User: The target is the DUF6438 domain-containing protein from Allomuricauda flava, and the binder is a minibinder of 86 residues.

Target sequence: MIMTLVLFSCRTNEKVMGQEMANETLVSYSKGPCLGGRCPVYRLEVYVNGTYYLKKSKGAYSQRELEGKLSDDELKVLNQVLASIPSEVAPFKRIRDVPVTGLTYQGKKHRYHASRIEGPLHTINSRMEELVSTIHAR
Starting binder sequence: LRRLFDEFLGLVDPKHPSYDSLEDWVYELSYLKEPKEFPDFVINLASLRRSVEWEFKDEEIIERLKEALVRIYEEFVREAREEINQ

Computed backbone of the complex, before any changes:
């Protein structure tokens, strides 16, 4: 449709083409707040093609948006680690003043306290924290 | 005060990427009740307000959420003053 192409001509920048193809989410990882603002608050989205978006949500602190693409090796390792995630979502027992971690993979949302997990979820959580740290250092 | 937090969350689509974070903020803030906790309440509420400004793009939604946070702030102050005056 000629009219459709005209409407998107101003929007056919690299953002539209790349992000439309990358919109399928591979994994979402988030850290919630704690009292006094001492805990990092952020959300990382990694897409199936390896592009990512990291958004830090610190009210009175600095706010950052970081975008990029994982190397093929980084994406491969991430997929291998995610394959070990439990298929069942455990009941979440929320504790006051302990930050909540969120991990969404294949449409299943895992909510937990990082200090209270073991096994595969702990391994995945550690890898996601390392990934965020690596992205932030770039 | 709890009803005002419920109204705040009720303005947000539960499928929005930031909904869980806002719910976590509300959970933590809802435990701050004593007048001596006012500084913590203000710091965390300010952080939530900035998160609203940062996470949303629709100006009407941002404004409605910020207005709800103002009502929450005013209610905390009112309840804290009543407790001190007892």
């Amino acid at each position: 449709m000629i009219m459709t192409l005209v409407l998107f001509s101003c929007r056919t920048n690299e953002k539209v083409m790349g992000q439309e193809m990358a919109n399928e989410t591979l994994v979402s990882y988030s850290k919630g707040p704690c009292l006094g603002g001492r805990c990092p608050v952020y959300r990382l989205e990694v897409y199936v093609n390896g592009t990512y978006y990291l958004k830090k949500s610190k009210g009175a602190y600095s706010q950052r948006e970081l975008e990029g693409k994982l190397s093929d090796d980084e994406l491969k390792v991430l997929n291998q680690v995610l394959a070990s995630i439990p298929s069942e979502v455990a009941p979440f027992k929320r504790i006051r003043d302990v930050p909540v971690t969120g991990l969404t993979y294949q449409g299943k949302k895992h909510r937990y306290h990082a200090s209270r997990i073991e096994g595969p979820l702990h391994t995945i959580n550690s890898r996601m924290e390392e990934l965020v740290s690596t992205i932030h250092a770039r | 005060l709890r009803r005002l937090f419920d109204e705040f969350l009720g303005l947000v689509d539960p499928k929005h990427p930031s909904y869980d974070s806002l719910e976590d903020w509300v959970y933590e803030l809802s435990y701050l009740k004593e007048p001596k906790e006012f500084p913590d309440f203000v710091i965390n509420l300010a952080s939530l307000r900035r998160s609203v400004e940062w996470e949303f793009k629709d100006e009407e939604i941002i404004e409605r959420l910020k207005e709800a946070l103002v009502r929450i702030y005013e209610e905390f102050v009112r309840e804290a003053r009543e407790e001190i005056n007892q």

Reply: The structures here are computed models, and every verdict on binding is likewise a computer prediction, not a laboratory measurement.

User: The first step makes two edits to the binder, L32→Y in a loop and S47→Y on helix 3. What do they do?

Reply: In the starting design, L32 rests against the target's L35, while S47 only grazes the target's A60. With both edits in place, the design is expected to be a stronger binder. Y47 now lies along the target's G36, G37, G59 and A60, and its side chain hydrogen-bonds to the backbone of G36. Y32 makes only light contact with L35 and R96. Nearby, the binder's E28 gains a salt bridge to the target's R96. A likely reason is size: tyrosine reaches surface that serine cannot. The two edits came together, so neither can claim the gain alone. Both carry forward in the current lead.

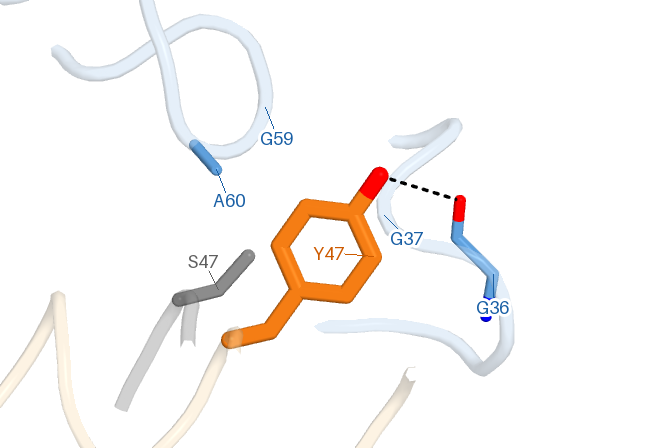
S47→Y beside the target's G36, G37, G59 and A60, with the old side chain in gray, the new one in orange and the target's residues in blue. Here and below, any dashes link polar atoms that lie close in one sampled model; the text counts only contacts that most of the models share.

User: Next, Y47→S and W54→Y, both on helix 3. What was W54 doing?

Reply: W54 covers the target's K55, S57 and Q63, with a hydrogen bond from its backbone to K55 and one from its side chain to Q63. Y47 holds the glycine patch just described. This pair is predicted to be deleterious. S47 has no steady contact with the target, and Y54 still covers the same three residues but without either hydrogen bond. The binder's E23 also loses its salt bridge to the target's R94. Serine is probably too small to hold the patch that tyrosine covered, though the step doesn't separate the two edits. The current lead stays as it was.

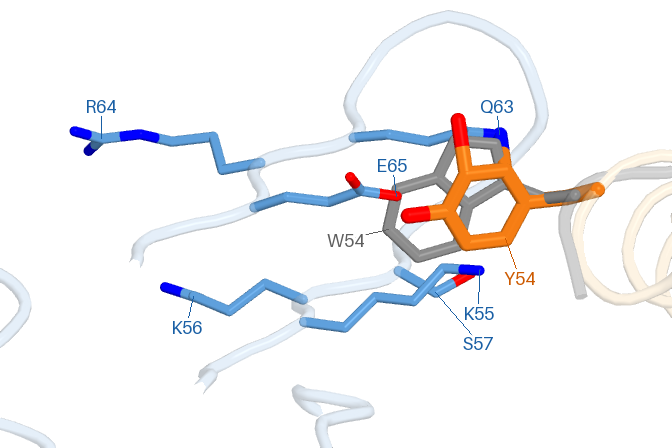
W54→Y beside the target's K55, K56, S57, Q63, R64 and E65.

User: What about Y27→I on helix 2, with R50→M and W54→H on helix 3?

Reply: Y27 lies against the target's R94 and R96, R50 rests on A60, and W54 has the contacts given above. The triple edit is expected to be a weaker binder than the current lead, which is kept. I27 still meets R94 but no longer R96, M50 loses steady contact, and H54 only brushes K55, S57 and R64. The smaller side chains at 27 and 54 probably cover less of the target, but the three effects can't be told apart.

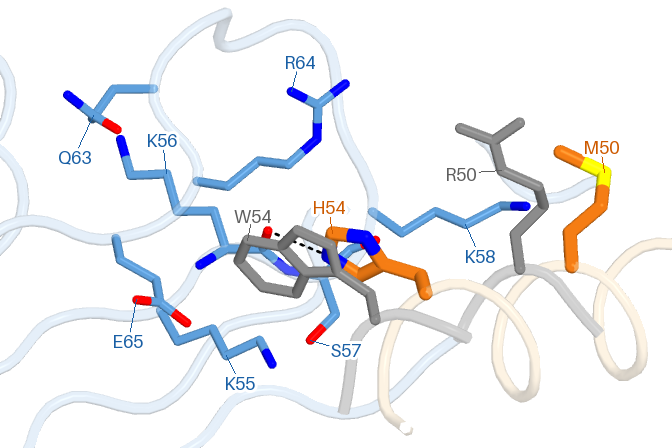
W54→H and R50→M near the target's K55, K56, S57, K58, Q63, R64 and E65.

User: And Y27→E together with R50→Y?

Reply: The same two positions are involved, Y27 against the target's arginines R94 and R96, and R50 against A60. Here the prediction is strongly deleterious, and the model no longer places the binder reliably, so there are no new contacts to read. Charge alone would not have suggested this, since glutamate should attract arginine. The cause stays open, and the current lead is unchanged.

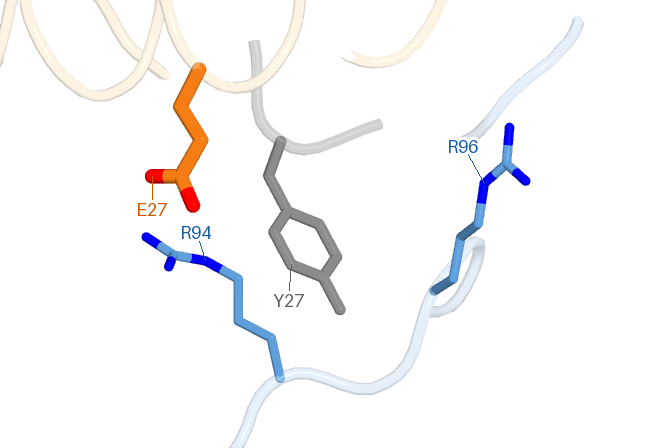
Y27→E laid onto the earlier design's pose, near the target's R94 and R96.

User: Then D20→Q on helix 2 and Y32→Q in the loop. Does losing a charge matter?

Reply: D20 forms a salt bridge with the target's K109 and lies against R111, while Y32 has only its light contact with L35 and R96. The pair is predicted to make a weaker binder, so neither edit is kept. Q20 keeps a hydrogen bond to K109, and Q32 rests against L35. Elsewhere, the salt bridges from the binder's E23 to R94 and from E28 to R96 disappear. One plausible factor is that glutamine carries no charge, so it cannot replace aspartate's salt bridge.

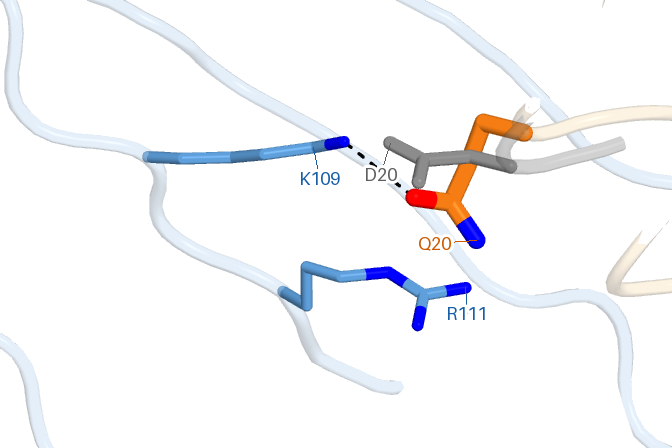
D20→Q beside the target's K109 and R111.

User: Suppose Y27→W, N44→V and R50→I are made together.

Reply: N44, on helix 3, touches the target's L35 and hydrogen-bonds through its side chain to the backbone of G36. Y27 and R50 sit as before. The combination is expected to be a far weaker binder, with no dependable placement on the target. Valine's side chain can't form the hydrogen bond that asparagine made, which may contribute, but three edits at once leave the blame unassigned. The current lead stands.

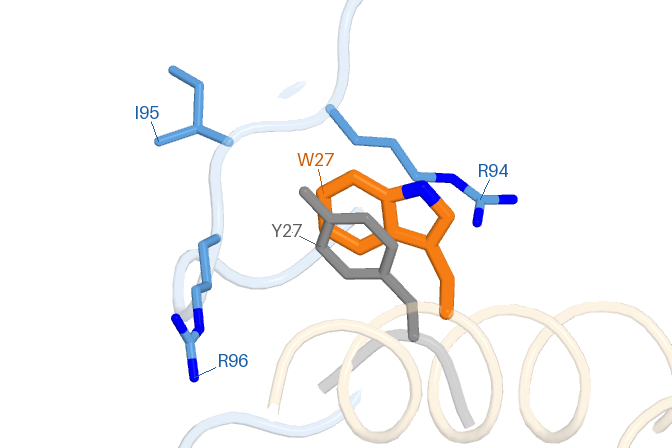
Y27→W near the target's R94, I95 and R96.

User: Another triple: Y31→M at the end of helix 2, Y32→L and Y47→N.

Reply: Y31 lies against the target's R96, Y32 makes its light contacts, and Y47 spans the glycine patch. Overall, this one is predicted to be neutral, and the current lead is kept. M31 still covers R96 and adds a backbone hydrogen bond to it, L32 returns to L35, and N47 just skims G36 and G37. The binder's E37 gains a salt bridge to R96 while E28 loses its own. Gains and losses may simply offset each other.

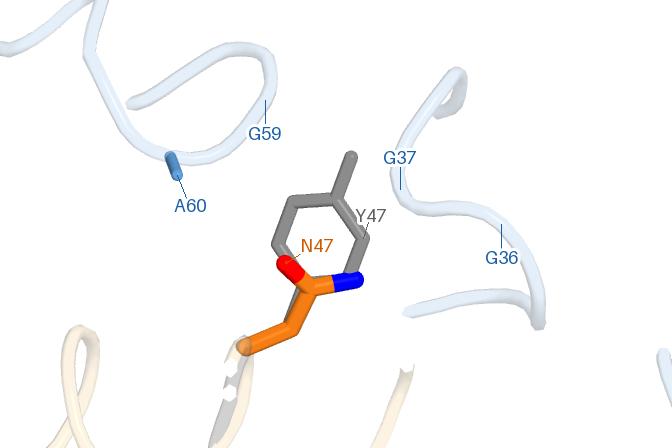
Y47→N beside the target's G36, G37, G59 and A60.

User: Now a single edit, Y31→K. Wouldn't a lysine clash with R96?

Reply: Both are positively charged, so the worry is fair; Y31 rests directly on that arginine. Yet the edit is predicted to be neutral. K31 still lies against R96, and the only listed loss is the hydrogen bond between the binder's W54 and the target's Q63. Lysine's long chain probably preserves enough contact to make up for the like charges. The edit is not carried forward.

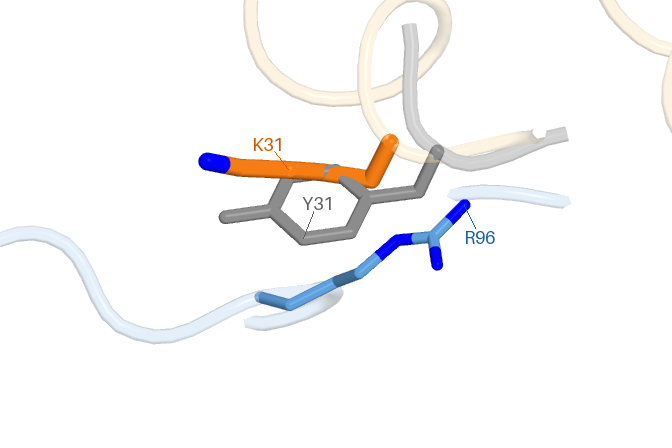
Y31→K beside the target's R96.

User: How do Y32→K, Y47→N and W54→Y fare as a set?

Reply: They replace Y32's light touch on L35 and R96, Y47's hold on the glycine patch, and W54's cover over K55, S57 and Q63. The set is predicted to be severely deleterious, with no trustworthy pose. A lysine at 32 would bring positive charge close to the target's R96, which could hurt, but no variant tests it alone. The current lead remains.

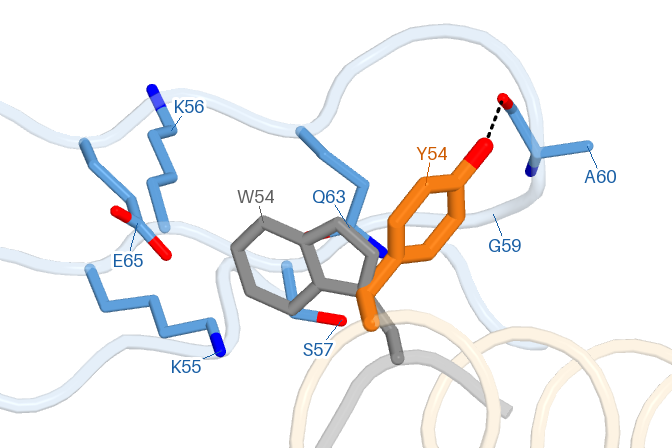
W54→Y near the target's K55, K56, S57, G59, A60, Q63 and E65.

User: What if only E23 on helix 2 changes, E23→Y?

Reply: E23 forms a salt bridge with the target's R94. Losing it is expected to leave binding about the same. Y23 meets R94 and R111 only lightly, while the neighboring D24 of the binder comes to rest against R94, which may compensate. The salt bridge between the binder's E55 and the target's K55 also drops out. The current lead keeps E23.

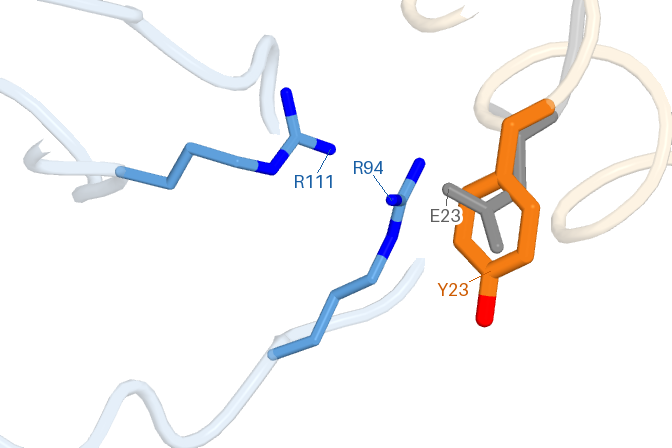
E23→Y beside the target's R94 and R111.

User: Next come S21→D and E28→Y on helix 2, with W54→L on helix 3.

Reply: S21 just reaches the target's P33 and V41. E28 is far busier: it has a salt bridge and a backbone hydrogen bond to R96, a side-chain hydrogen bond to the backbone of D97, and contact with L35. W54 is as before. Together the edits are predicted to be highly deleterious, and the binder has no reliable placement. Tyrosine at 28 lacks the charge for a salt bridge to R96, a possible factor but not an isolated one. The current lead does not change.

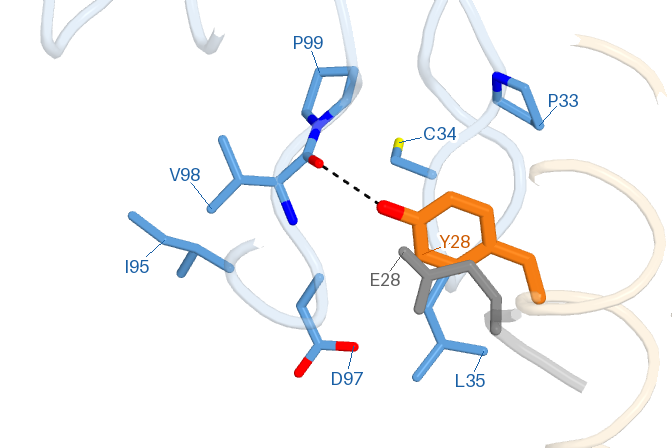
E28→Y near the target's P33, C34, L35, I95, D97, V98 and P99.

User: And E55→V alone, on helix 3?

Reply: E55 forms salt bridges with two positive residues of the target, R43 and K55. Replacing it is expected to give a much weaker binder, and the model finds no confident placement. Since this is the only edit, the loss belongs to it. Valine is uncharged and can't pair with either residue, which is the likely reason. E55 stays in the current lead.

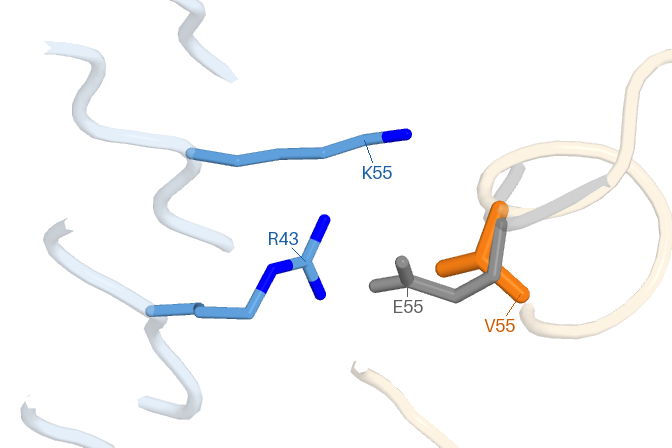
E55→V laid onto the earlier design's pose, near the target's R43 and K55.

User: Back to position 31, this time Y31→H.

Reply: Y31 still sits against R96 in the current lead, and H31 does the same. The prediction is neutral. As with lysine here, W54 loses its hydrogen bond to Q63. Histidine is smaller but still has a flat ring to lay against the arginine, which may be enough. The current lead is retained.

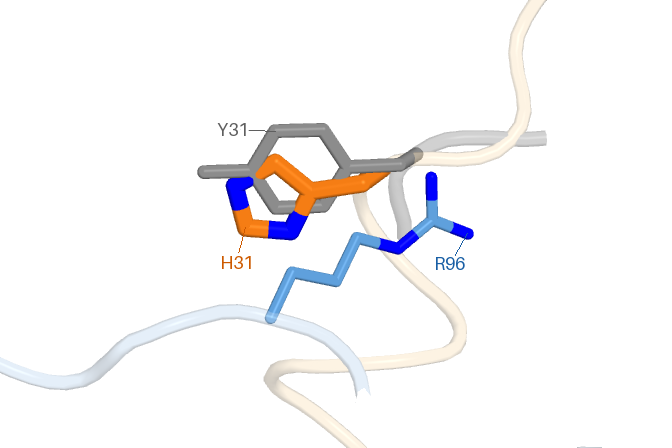
Y31→H beside the target's R96.

User: Now S21→D, Y47→S and W54→Y together. The last two were tried as a pair earlier.

Reply: They were, on this same lead, which makes the comparison useful. S21 has only slight contact with P33 and V41, while Y47 and W54 hold the glycine patch and the K55 region. This time the design is predicted to be a stronger binder. D21 forms salt bridges with the target's R43 and K109. The whole binder shifts, so S47 now hydrogen-bonds through its side chain to the backbone of S57 and touches K58, while Y54 lies against K55 and E65. Because the pair without S21→D came out weaker, the new aspartate appears to make the difference in this setting, probably by placing a negative charge between two positive ones. All three edits carry forward, returning position 47 to its original serine.

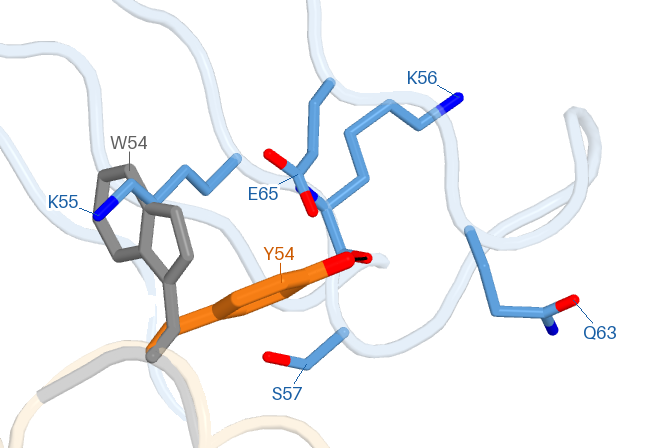
W54→Y near the target's K55, K56, S57, Q63 and E65, with the old binder laid onto the new pose.

User: From that lead, I43→Y on helix 3. What was I43 contributing?

Reply: It has no steady contact with the target. The edit is predicted to be beneficial, and as a single change it earns the credit. Y43 rests against the target's G37 and K58, probably because its larger side chain reaches a surface that isoleucine leaves uncovered. Y43 joins the current lead.

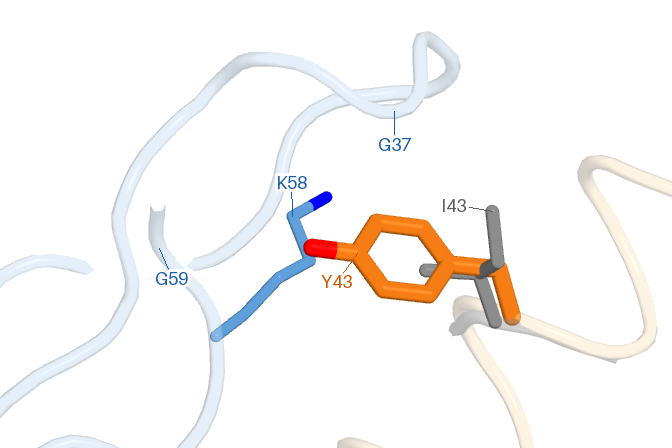
I43→Y beside the target's G37, K58 and G59.

User: And E23→Q, Y31→F and S47→L on top of that?

Reply: In this lead, E23 meets R94 only lightly, Y31 touches L35 and R96, and S47 has its hydrogen bond to the backbone of S57 plus contact with K58. The triple is expected to bind more weakly. The pose shifts again: Q23 still meets R94 lightly, F31 keeps R96 but not L35, and L47 moves onto G36. Leucine's nonpolar side chain can't make serine's hydrogen bond, a likely part of the loss, though the edits aren't separated. None is kept.

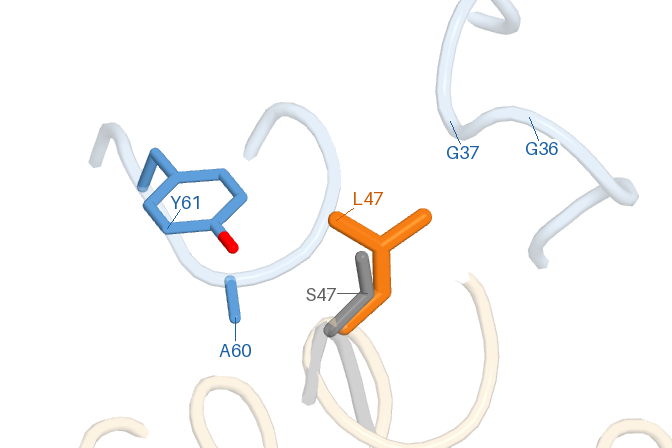
S47→L near the target's G36, G37, A60 and Y61, with the old binder laid onto the new pose.

User: Which design finishes on top, and what does this target want from a binder?

Reply: The best is the lead that gained I43→Y. It differs from the start by S21→D, L32→Y, I43→Y and W54→Y, and is predicted to be a much stronger binder than the starting design.

Final binder sequence: LRRLFDEFLGLVDPKHPSYDDLEDWVYELSYYKEPKEFPDFVYNLASLRRSVEYEFKDEEIIERLKEALVRIYEEFVREAREEINQ

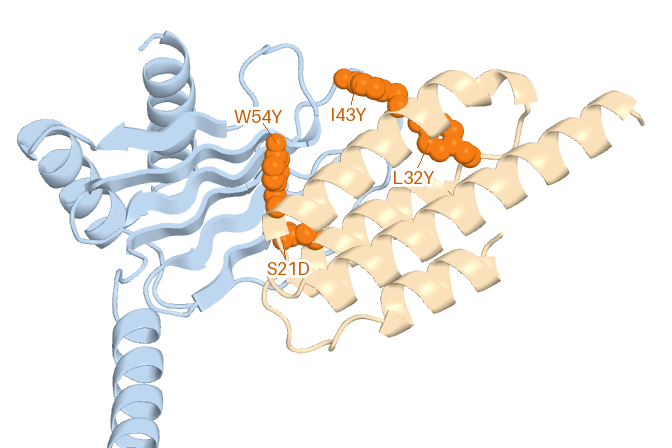
The whole final complex, with the target in pale blue, the binder in pale orange and the side chains that differ from the start as orange spheres.

The predictions favor acids facing the target's positive patches. E55 against R43 is the clearest case, since losing it alone is costly. D21 also pairs with R43, and its benefit shows when it joins Y47→S and W54→Y. D20 and D24 form salt bridges with K109, R94 and R111; D20→Q appears only in a weaker pair, and D24 was never varied.

On helix 3, a tyrosine at 43 helps by covering G37 and K58. Position 54 favors a large aromatic over K55, but whether tyrosine suits it depends on the surrounding edits. Position 47 does well with serine in the final pose, while leucine there appears only in a weaker combination. N44 and R50 are best left alone, though their replacements were never tested singly.

On helix 2, keeping Y27 over R94 and R96 and E28 near R96 and D97 looks prudent, again without single-edit proof. Position 31 is forgiving, since lysine and histidine are both predicted to be neutral, and E23→Y is too. In the loop, Y32 touches L35, but its own share of the gain is unknown.

Above all, avoid swapping a salt-bridging acid for an uncharged residue without checking what else holds that positive patch.